# Tuning a nanobody against a DUF6429 protein

A glutamate sits midway along a highly charged helix, with lysines nearby and a leucine and a valine offering a little nonpolar surface. It lies at the heart of our site on a DUF6429 domain-containing protein from Eubacteriales.

Target sequence: MREEKTSPKEAINELSLLLMYLTRFSHQDRFSLEENKAWKGYPFHALDDLEEEGLIDQGSHRSKSVHIYEEGLEKAKELLVKYNIKDWDE

Starting nanobody: QVQLQESGGGLVQAGGSLRLSCAASGRTDSIFVMGWFRQAPGKEREFVTAIRVYLPGTNYADSVKGRFTISRDNAKNTAYLQMNSLKPEDTAVYYCAGNKGVRREPPGAYDYWGQGTQVTVSS

The predicted pose of the binder on its target:
């Protein structure tokens, strides 16, 4: 039986989450420090799909960044292994 | 599109052992967690064990910890469930499941299911 390839849409979702993870940053508000943030710069359908999956919070339409949930961080670490990429501390 | 096929079920006396296999085919790189669930007649499907595909890590239900071992052969896209010290209460249909996400225990988190294999443990 032939193995099926990843669809382009699914690949875009995985790569988007992986890039969000690799480029994540902290943002200091006047009230608190927000961690695990990433800039929006990905297709709208990828943001919507990742949010529906419970991996990110894209906030309001006007937000320039997303918050990556713990499940999103965990899946991104799995994706590092899938794509043979070292994490920053490795 | 993923297909999961269980094998290795059967009848065994209490105290005995069985090894179940779950072969995955299709888009297997989309599976991040493989798990085993079981369902006895008149009961709800319950979590047995799970293994992470890309990173190390296993989870076990308390009722099987120390007796069951999950493992994986990455080259064969196959998960194994070694069941030792079997008890009559382990009698159930055992289902293999695959999850595109990272949750390990809730059955609702799993996207792909096998047809099940019967395990019967006699006294």
């Amino acid at each position: 039986m032939r193995e099926e390839k990843t669809s382009p849409k699914e690949a875009i979702n995985e790569l988007s989450l992986l890039l969000m993870y690799l480029t994540r940053f902290s943002h200091q508000d006047r009230f608190s420090l927000e961690e695990n943030k990433a800039w929006k710069g990905y297709p709208f359908h990828a943001l919507d799909d990742l949010e529906e999956e419970g991996l990110i919070d894209q906030g309001s339409h006007r937000s320039k960044s997303v918050h990556i949930y713990e499940e999103g961080l965990e899946k991104a670490k799995e994706l590092l292994v899938k794509y043979n990429i070292k994490d920053w501390d490795e | 599109q993923v297909q999961l096929q269980e094998s290795g079920g059967g009848l065994v006396q209490a105290g005995g052992s069985l090894r179940l296999s779950c072969a995955a085919s299709g888009r297997t790189d989309s599976i991040f967690v493989m798990g085993w669930f079981r369902q006895a007649p008149g009961k709800e499907r319950e979590f047995v064990t799970a293994i992470r595909v890309y990173l190390p890590g296993t989870n076990y239900a308390d009722s099987v910890k120390g007796r069951f071992t999950i493992s994986r052969d990455n080259a064969k896209n196959t998960a194994y469930l070694q069941m030792n010290s079997l008890k009559p209460e382990d009698t159930a249909v055992y289902y293999c499941a695959g999850n595109k996400g990272v949750r390990r225990e809730p059955p609702g988190a799993y996207d792909y299911w096998g047809q099940g294999t019967q395990v019967t443990v006699s006294s």

Every structure and binding outcome here is a computational call, not a measurement. Residues are numbered sequentially along each chain, not by an antibody scheme. Swaps are always in the nanobody, and each variant is compared with the current lead, initially the starting design.

## 1. Position 100

We begin with arginine in place of Lys100, a CDR3 residue whose backbone hydrogen-bonds to target Lys75. With this swap, the predicted interaction is essentially undisturbed. Arginine keeps the backbone bond and adds a salt bridge to target Glu10, but that brings no clear benefit, so the lead stays.

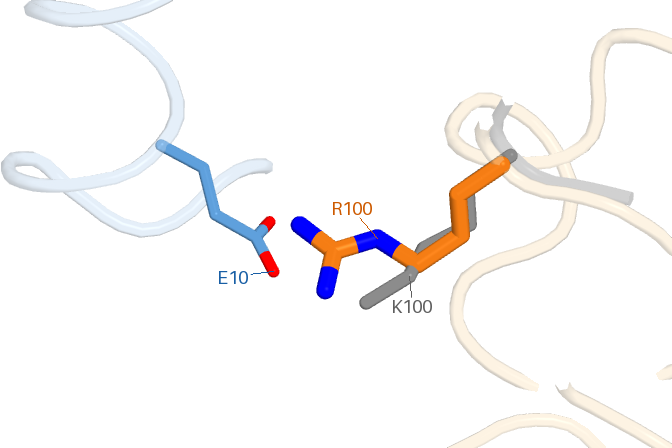
Arginine in place of Lys100 near target Glu10, with the old side chain gray, the new one orange and target residues blue. The close-ups each come from a single predicted structure, whose polar contacts are dashed; only those that persist from model to model count as bonds in the text.

## 2. Positions 29, 104 and 107

Next come serine in place of Asp29, leucine in place of Arg104 and isoleucine in place of Pro107. In CDR1, Asp29 hydrogen-bonds to target Thr6 and holds Lys82 through packing, a salt bridge and a backbone bond. In CDR3, Arg104 pairs with target Glu74, while Pro107 has no lasting contact.

Incorporating these swaps is predicted to reduce affinity. Ser29 keeps the hydrogen bonds, but neither Leu104 nor Ile107 engages the target. The lost salt bridges may be responsible, though the effects cannot be separated.

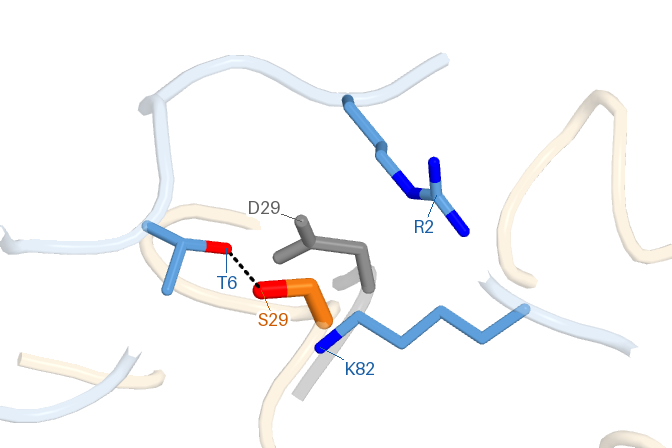
Serine in place of Asp29, with target Arg2, Thr6 and Lys82.

## 3. Positions 32, 54 and 55

This variant has glutamate in place of Phe32 and methionine in place of both Tyr54 and Leu55. CDR1's Phe32 rests on target Lys75, Glu78 and Leu79. The CDR2 pair covers target Lys77, Glu78, Val81 and Lys82.

Given these swaps, the model expects greatly diminished binding, and it cannot place the nanobody reliably. Plausibly, removing two rings and putting a negative charge near target Glu78 spoils the packing against the helix.

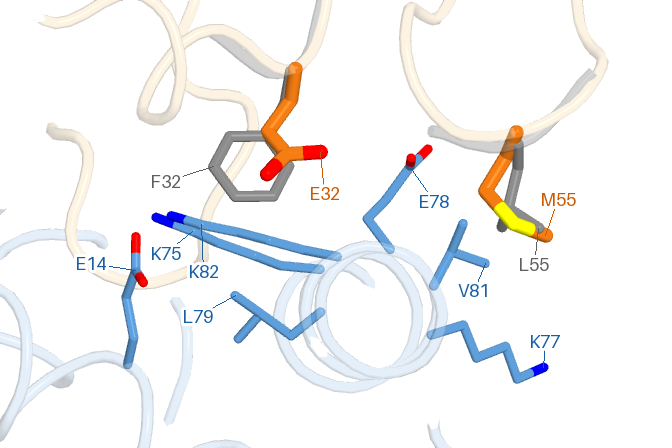
Methionine in place of Leu55 and glutamate in place of Phe32, overlaid on the earlier pose near target Lys75, Glu78 and Val81.

## 4. Positions 29 and 55

Now we try glycine in place of Asp29, the partner of target Thr6 and Lys82, and valine in place of Leu55, which lies against target Lys77, Glu78 and Val81. The nanobody carrying both is predicted to outperform the current lead, and it takes over.

Gly29 keeps only its backbone bond to target Lys82, and Val55 touches only Glu78. CDR1 also rearranges: Arg27 trades its hold on target Lys5, Thr6 and Glu10 for Ser7, and Ser30 bonds to Glu10. Glycine's flexibility may let the loop settle better, although neither swap is tested alone.

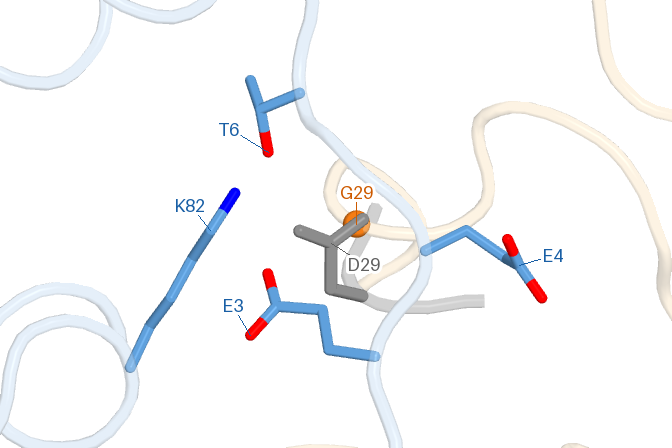
Glycine in place of Asp29, with target Glu3, Glu4, Thr6 and Lys82.

## 5. Positions 26, 29 and 102

Here we put tyrosine in place of both Gly26 and Gly29, and threonine in place of Val102. Gly26 grazes target Glu4, Gly29 bonds to Lys82, and CDR3's Val102 nestles among Glu71, Glu74 and Lys75.

Due to these swaps, the modelled interaction is undermined. The tyrosines reach target Arg2, Glu3 and Glu4, but Thr102 retains only Lys75, and nanobody Arg103 loses its salt bridge to Glu71. New contacts on the target's probably mobile N-terminus may not repay a looser grip on the helix.

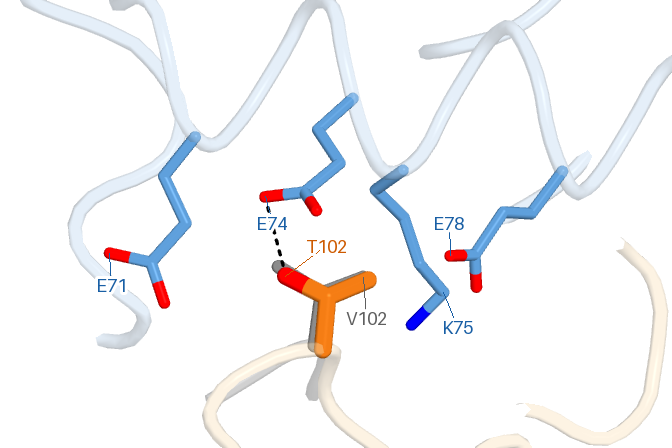
Threonine in place of Val102, with target Glu71, Glu74, Lys75 and Glu78.

## 6. Positions 103 and 112

The swaps are asparagine in place of Arg103, which lies against target Glu71 and forms a salt bridge with it, and histidine in place of Tyr112, which just brushes Glu10. Incorporating them is expected to cut affinity sharply. No dependable binding geometry emerges. Losing arginine's charge and reach is the likelier cause, but histidine could contribute.

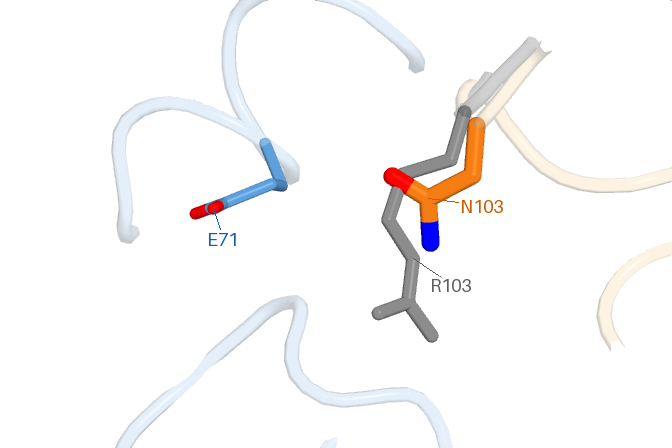
Asparagine in place of Arg103, with target Glu71.

## 7. Position 102

We put lysine in place of Val102, which packs among target Glu71, Glu74 and Lys75. Given this swap alone, the model expects much weaker binding.

Lys102 finds no stable partner, and neighboring Arg103 lets go of target Glu71. Nearby glutamates do not guarantee a home for a positive charge: this spot seems to suit a compact nonpolar group resting on their carbon stems.

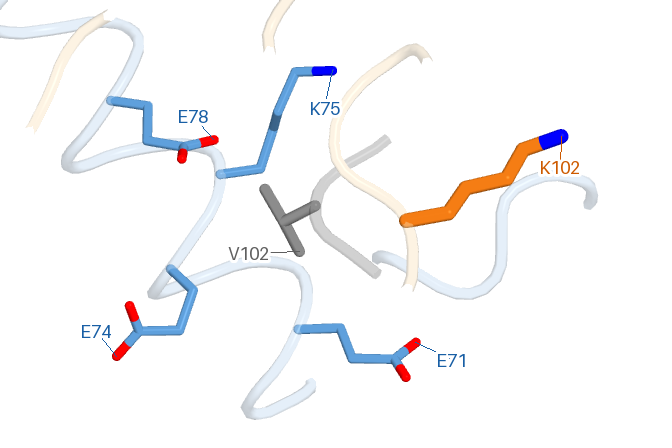
Lysine in place of Val102, with target Glu71, Glu74, Lys75 and Glu78.

## 8. Position 30

This variant has glutamine in place of Ser30, a CDR1 residue that hydrogen-bonds to target Glu10. It is predicted to roughly match the current lead, which stays. Glutamine makes the same bond, while nanobody Arg27 shifts from target Ser7 to Glu4. The extra length apparently adds little in this setting.

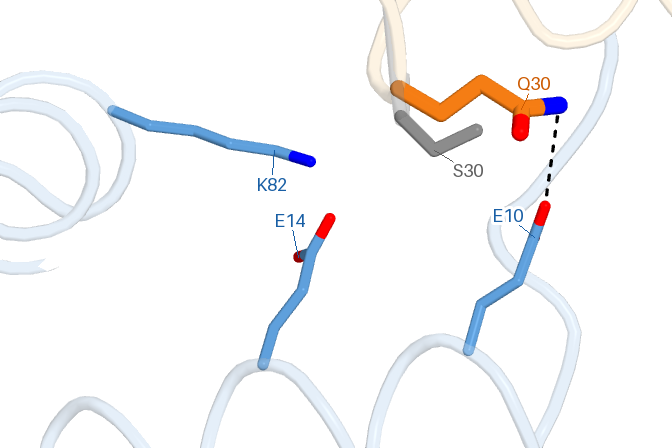
Glutamine in place of Ser30, with target Glu10, Glu14 and Lys82.

## 9. Positions 27, 55 and 100

We combine tyrosine in place of Arg27, leucine in place of Val55 and arginine in place of Lys100. The outgoing residues contact target Ser7, Glu78 and Lys75, respectively. Due to these swaps, the predicted interaction is reinforced, and this becomes the lead.

Tyr27 lies along target Lys5, Thr6 and Ser7, and neighboring Thr28 gains a backbone bond to Lys5. The restored Leu55 again spans target Lys77, Glu78 and Val81, while Arg100 pairs with Glu10. Arg100 made little difference alone in the starting design, so the improved packing may matter more, but the credit cannot be divided.

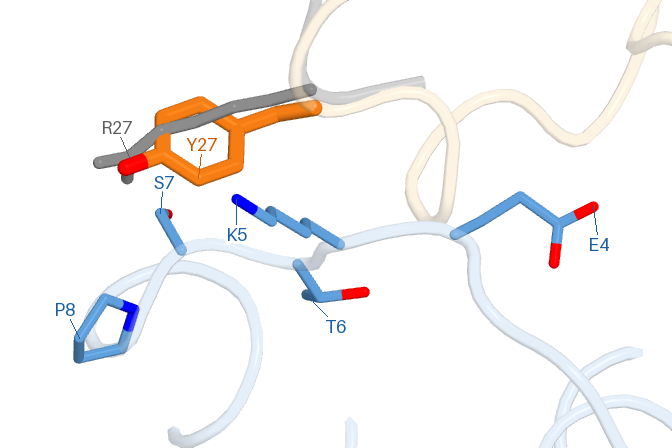
Tyrosine in place of Arg27, with target Glu4 through Pro8.

## 10. Position 30

We return to glutamine in place of Ser30, whose hydrogen bond in the current lead goes to target Glu14. Incorporating it is predicted to boost affinity, and the swap is carried forward.

Gln30 hydrogen-bonds to target Ser7, including its backbone, and leans on Glu10. The remodelled CDR1 probably now positions the longer side chain to reach these partners. A swap that is neutral in one background can help in another.

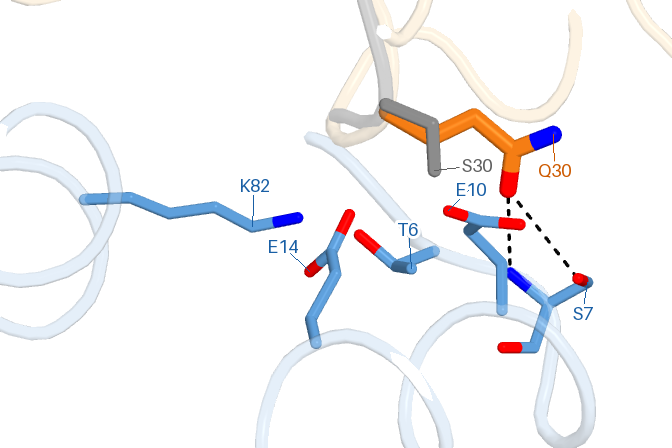
Glutamine in place of Ser30, with target Thr6, Ser7, Glu10 and Glu14.

## 11. Position 54

Next is phenylalanine in place of Tyr54, whose ring sits against target Val81 and Lys82. Given this swap, the model expects diminished binding. Phenylalanine touches the same residues, so the contacts do not explain why the hydroxyl matters.

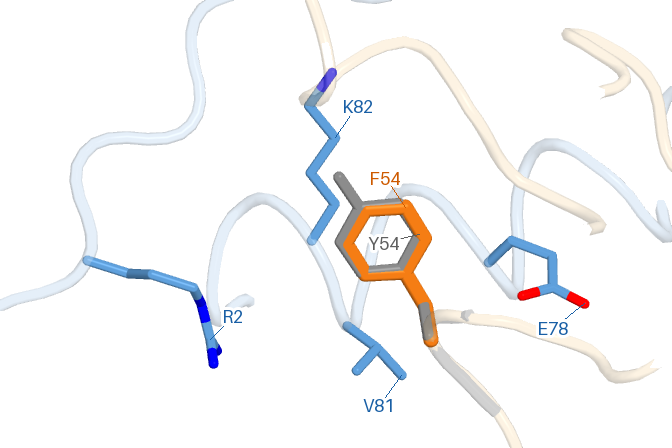
Phenylalanine in place of Tyr54, with target Glu78, Val81 and Lys82.

## 12. Positions 32 and 102

We try valine in place of Phe32 and tryptophan in place of Val102. Phe32 now touches target Glu14, Lys75, Glu78, Leu79 and Lys82, while Val102 remains among Glu71, Glu74 and Lys75.

This nanobody is predicted to fall far short of the current lead, and its placement is uncertain. Valine may leave a gap where the ring sat, and tryptophan may crowd the helix.

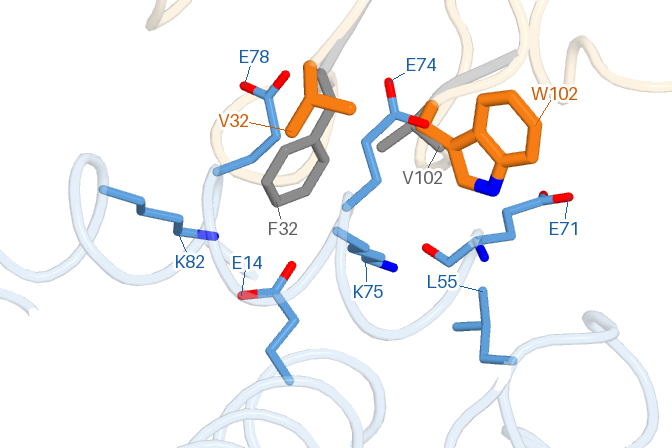
Tryptophan in place of Val102 and valine in place of Phe32, overlaid on the earlier pose near target Glu71, Lys75 and Glu78.

## 13. Positions 102 and 103

Here tyrosine goes in place of Val102 and lysine in place of Arg103, the neighbors that share target Glu71. Due to these swaps, the modelled interaction is weakened.

Tyr102 keeps target Glu71 and Glu74 but loses Lys75, and Lys103 scarcely reaches Glu71. Nanobody Leu55 also loses its backbone bond to target Glu78. Preserving the charge does not preserve the salt bridge, perhaps because lysine lacks arginine's broad tip or the ring displaces the loop.

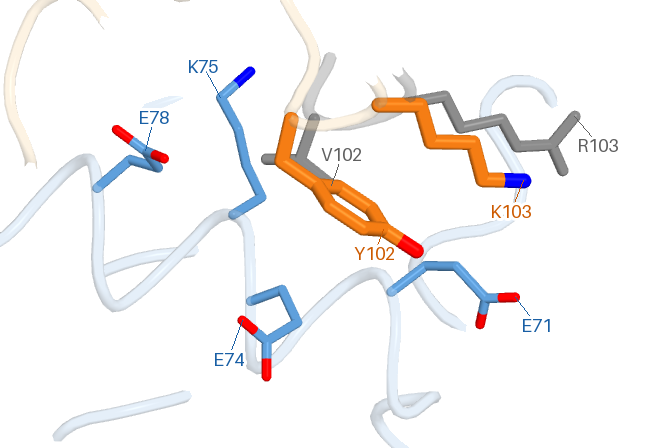
Tyrosine in place of Val102 and lysine in place of Arg103, with target Glu71, Glu74, Lys75 and Glu78.

## 14. Positions 26, 29 and 103

This variant has asparagine in place of Gly26, alanine in place of Gly29 and valine in place of Arg103. Gly26 skims target Lys5, Gly29 makes backbone bonds to Lys5 and Lys82, and Arg103 pairs with Glu71.

Incorporating these swaps is expected to reduce affinity greatly, and the model settles on no trustworthy complex. Valine cannot form the salt bridge, and replacing the glycines may strain CDR1.

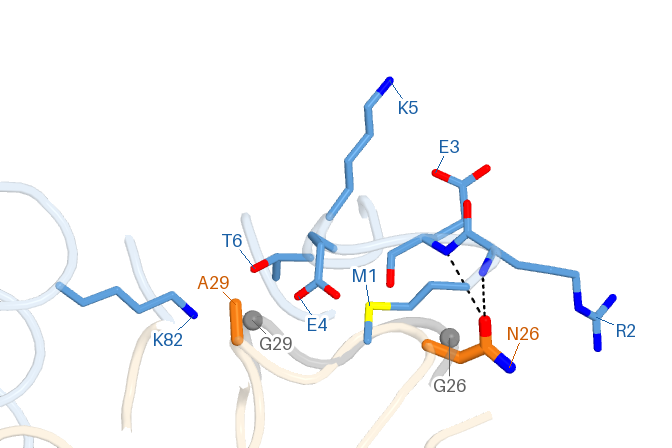
Alanine in place of Gly29 and asparagine in place of Gly26, with target Met1 through Thr6 and Lys82.

## 15. Positions 54, 100 and 104

We put serine in place of both Tyr54 and Arg100, and glycine in place of Arg104. Tyr54 covers target Val81 and Lys82, Arg100 forms salt bridges with Glu10 and Glu53, and Arg104 only grazes Glu74.

Given these swaps, the model expects far poorer binding and offers no convincing arrangement. The small replacements probably sacrifice both packing and attraction to the acidic surface.

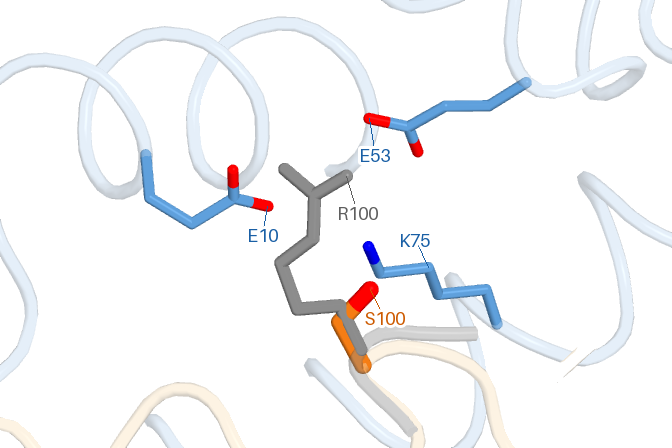
Serine in place of Arg100, overlaid on the earlier pose with target Glu10, Glu53 and Lys75.

## 16. Positions 26, 27 and 103

The swaps are asparagine in place of Gly26 and leucine in place of both Tyr27 and Arg103. Gly26 lightly touches target Lys5, Tyr27 lines Lys5 through Ser7, and Arg103 holds Glu71.

This nanobody is predicted to bind much worse than the current lead, with no reliable placement. Losing the ring and the salt bridge could loosen both CDR1 and CDR3.

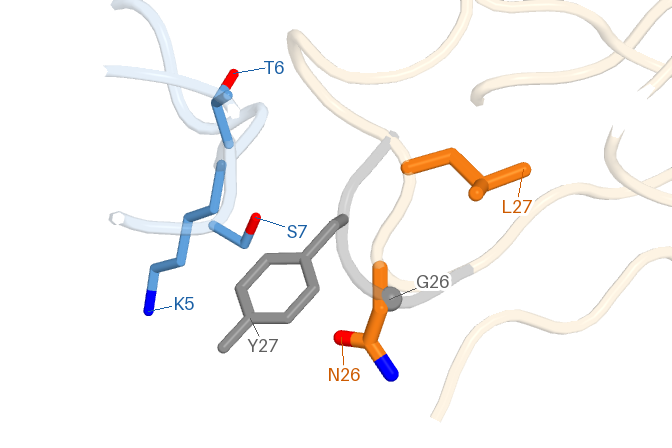
Leucine in place of Tyr27 and asparagine in place of Gly26, overlaid on the earlier pose with target Lys5, Thr6 and Ser7.

## What this target wants

The best design is variant 10, which differs from the start at Tyr27, Gly29, Gln30 and Arg100. It is predicted to bind far better, through a confidently modelled interface.

Final nanobody: QVQLQESGGGLVQAGGSLRLSCAASGYTGQIFVMGWFRQAPGKEREFVTAIRVYLPGTNYADSVKGRFTISRDNAKNTAYLQMNSLKPEDTAVYYCAGNRGVRREPPGAYDYWGQGTQVTVSS

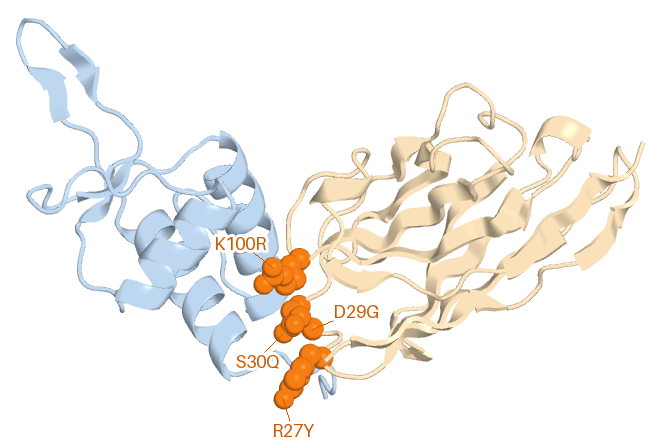
The final complex, with the target pale blue, the nanobody pale orange and the changed side chains as orange spheres.

The predictions favor a CDR1 that follows the target's N-terminal loop, with a ring at nanobody position 27, glycine at 29 and, in that setting, glutamine at 30. Against the helix around target Glu78, they favor nonpolar packing from Phe32, Leu55 and a compact Val102, along with tyrosine over phenylalanine at 54. Arginines at 52, 100 and 103 meet target Glu78, Glu10 with Glu53, and Glu71, respectively.

They disfavor lysine at 102, and probably bulky rings there too. Every variant replacing Phe32 or Arg103 also fares worse, although each carries other swaps. Overall, the predictions favor nonpolar side chains resting on the stems of the target's charged residues, with positive charges placed where they can actually reach a glutamate.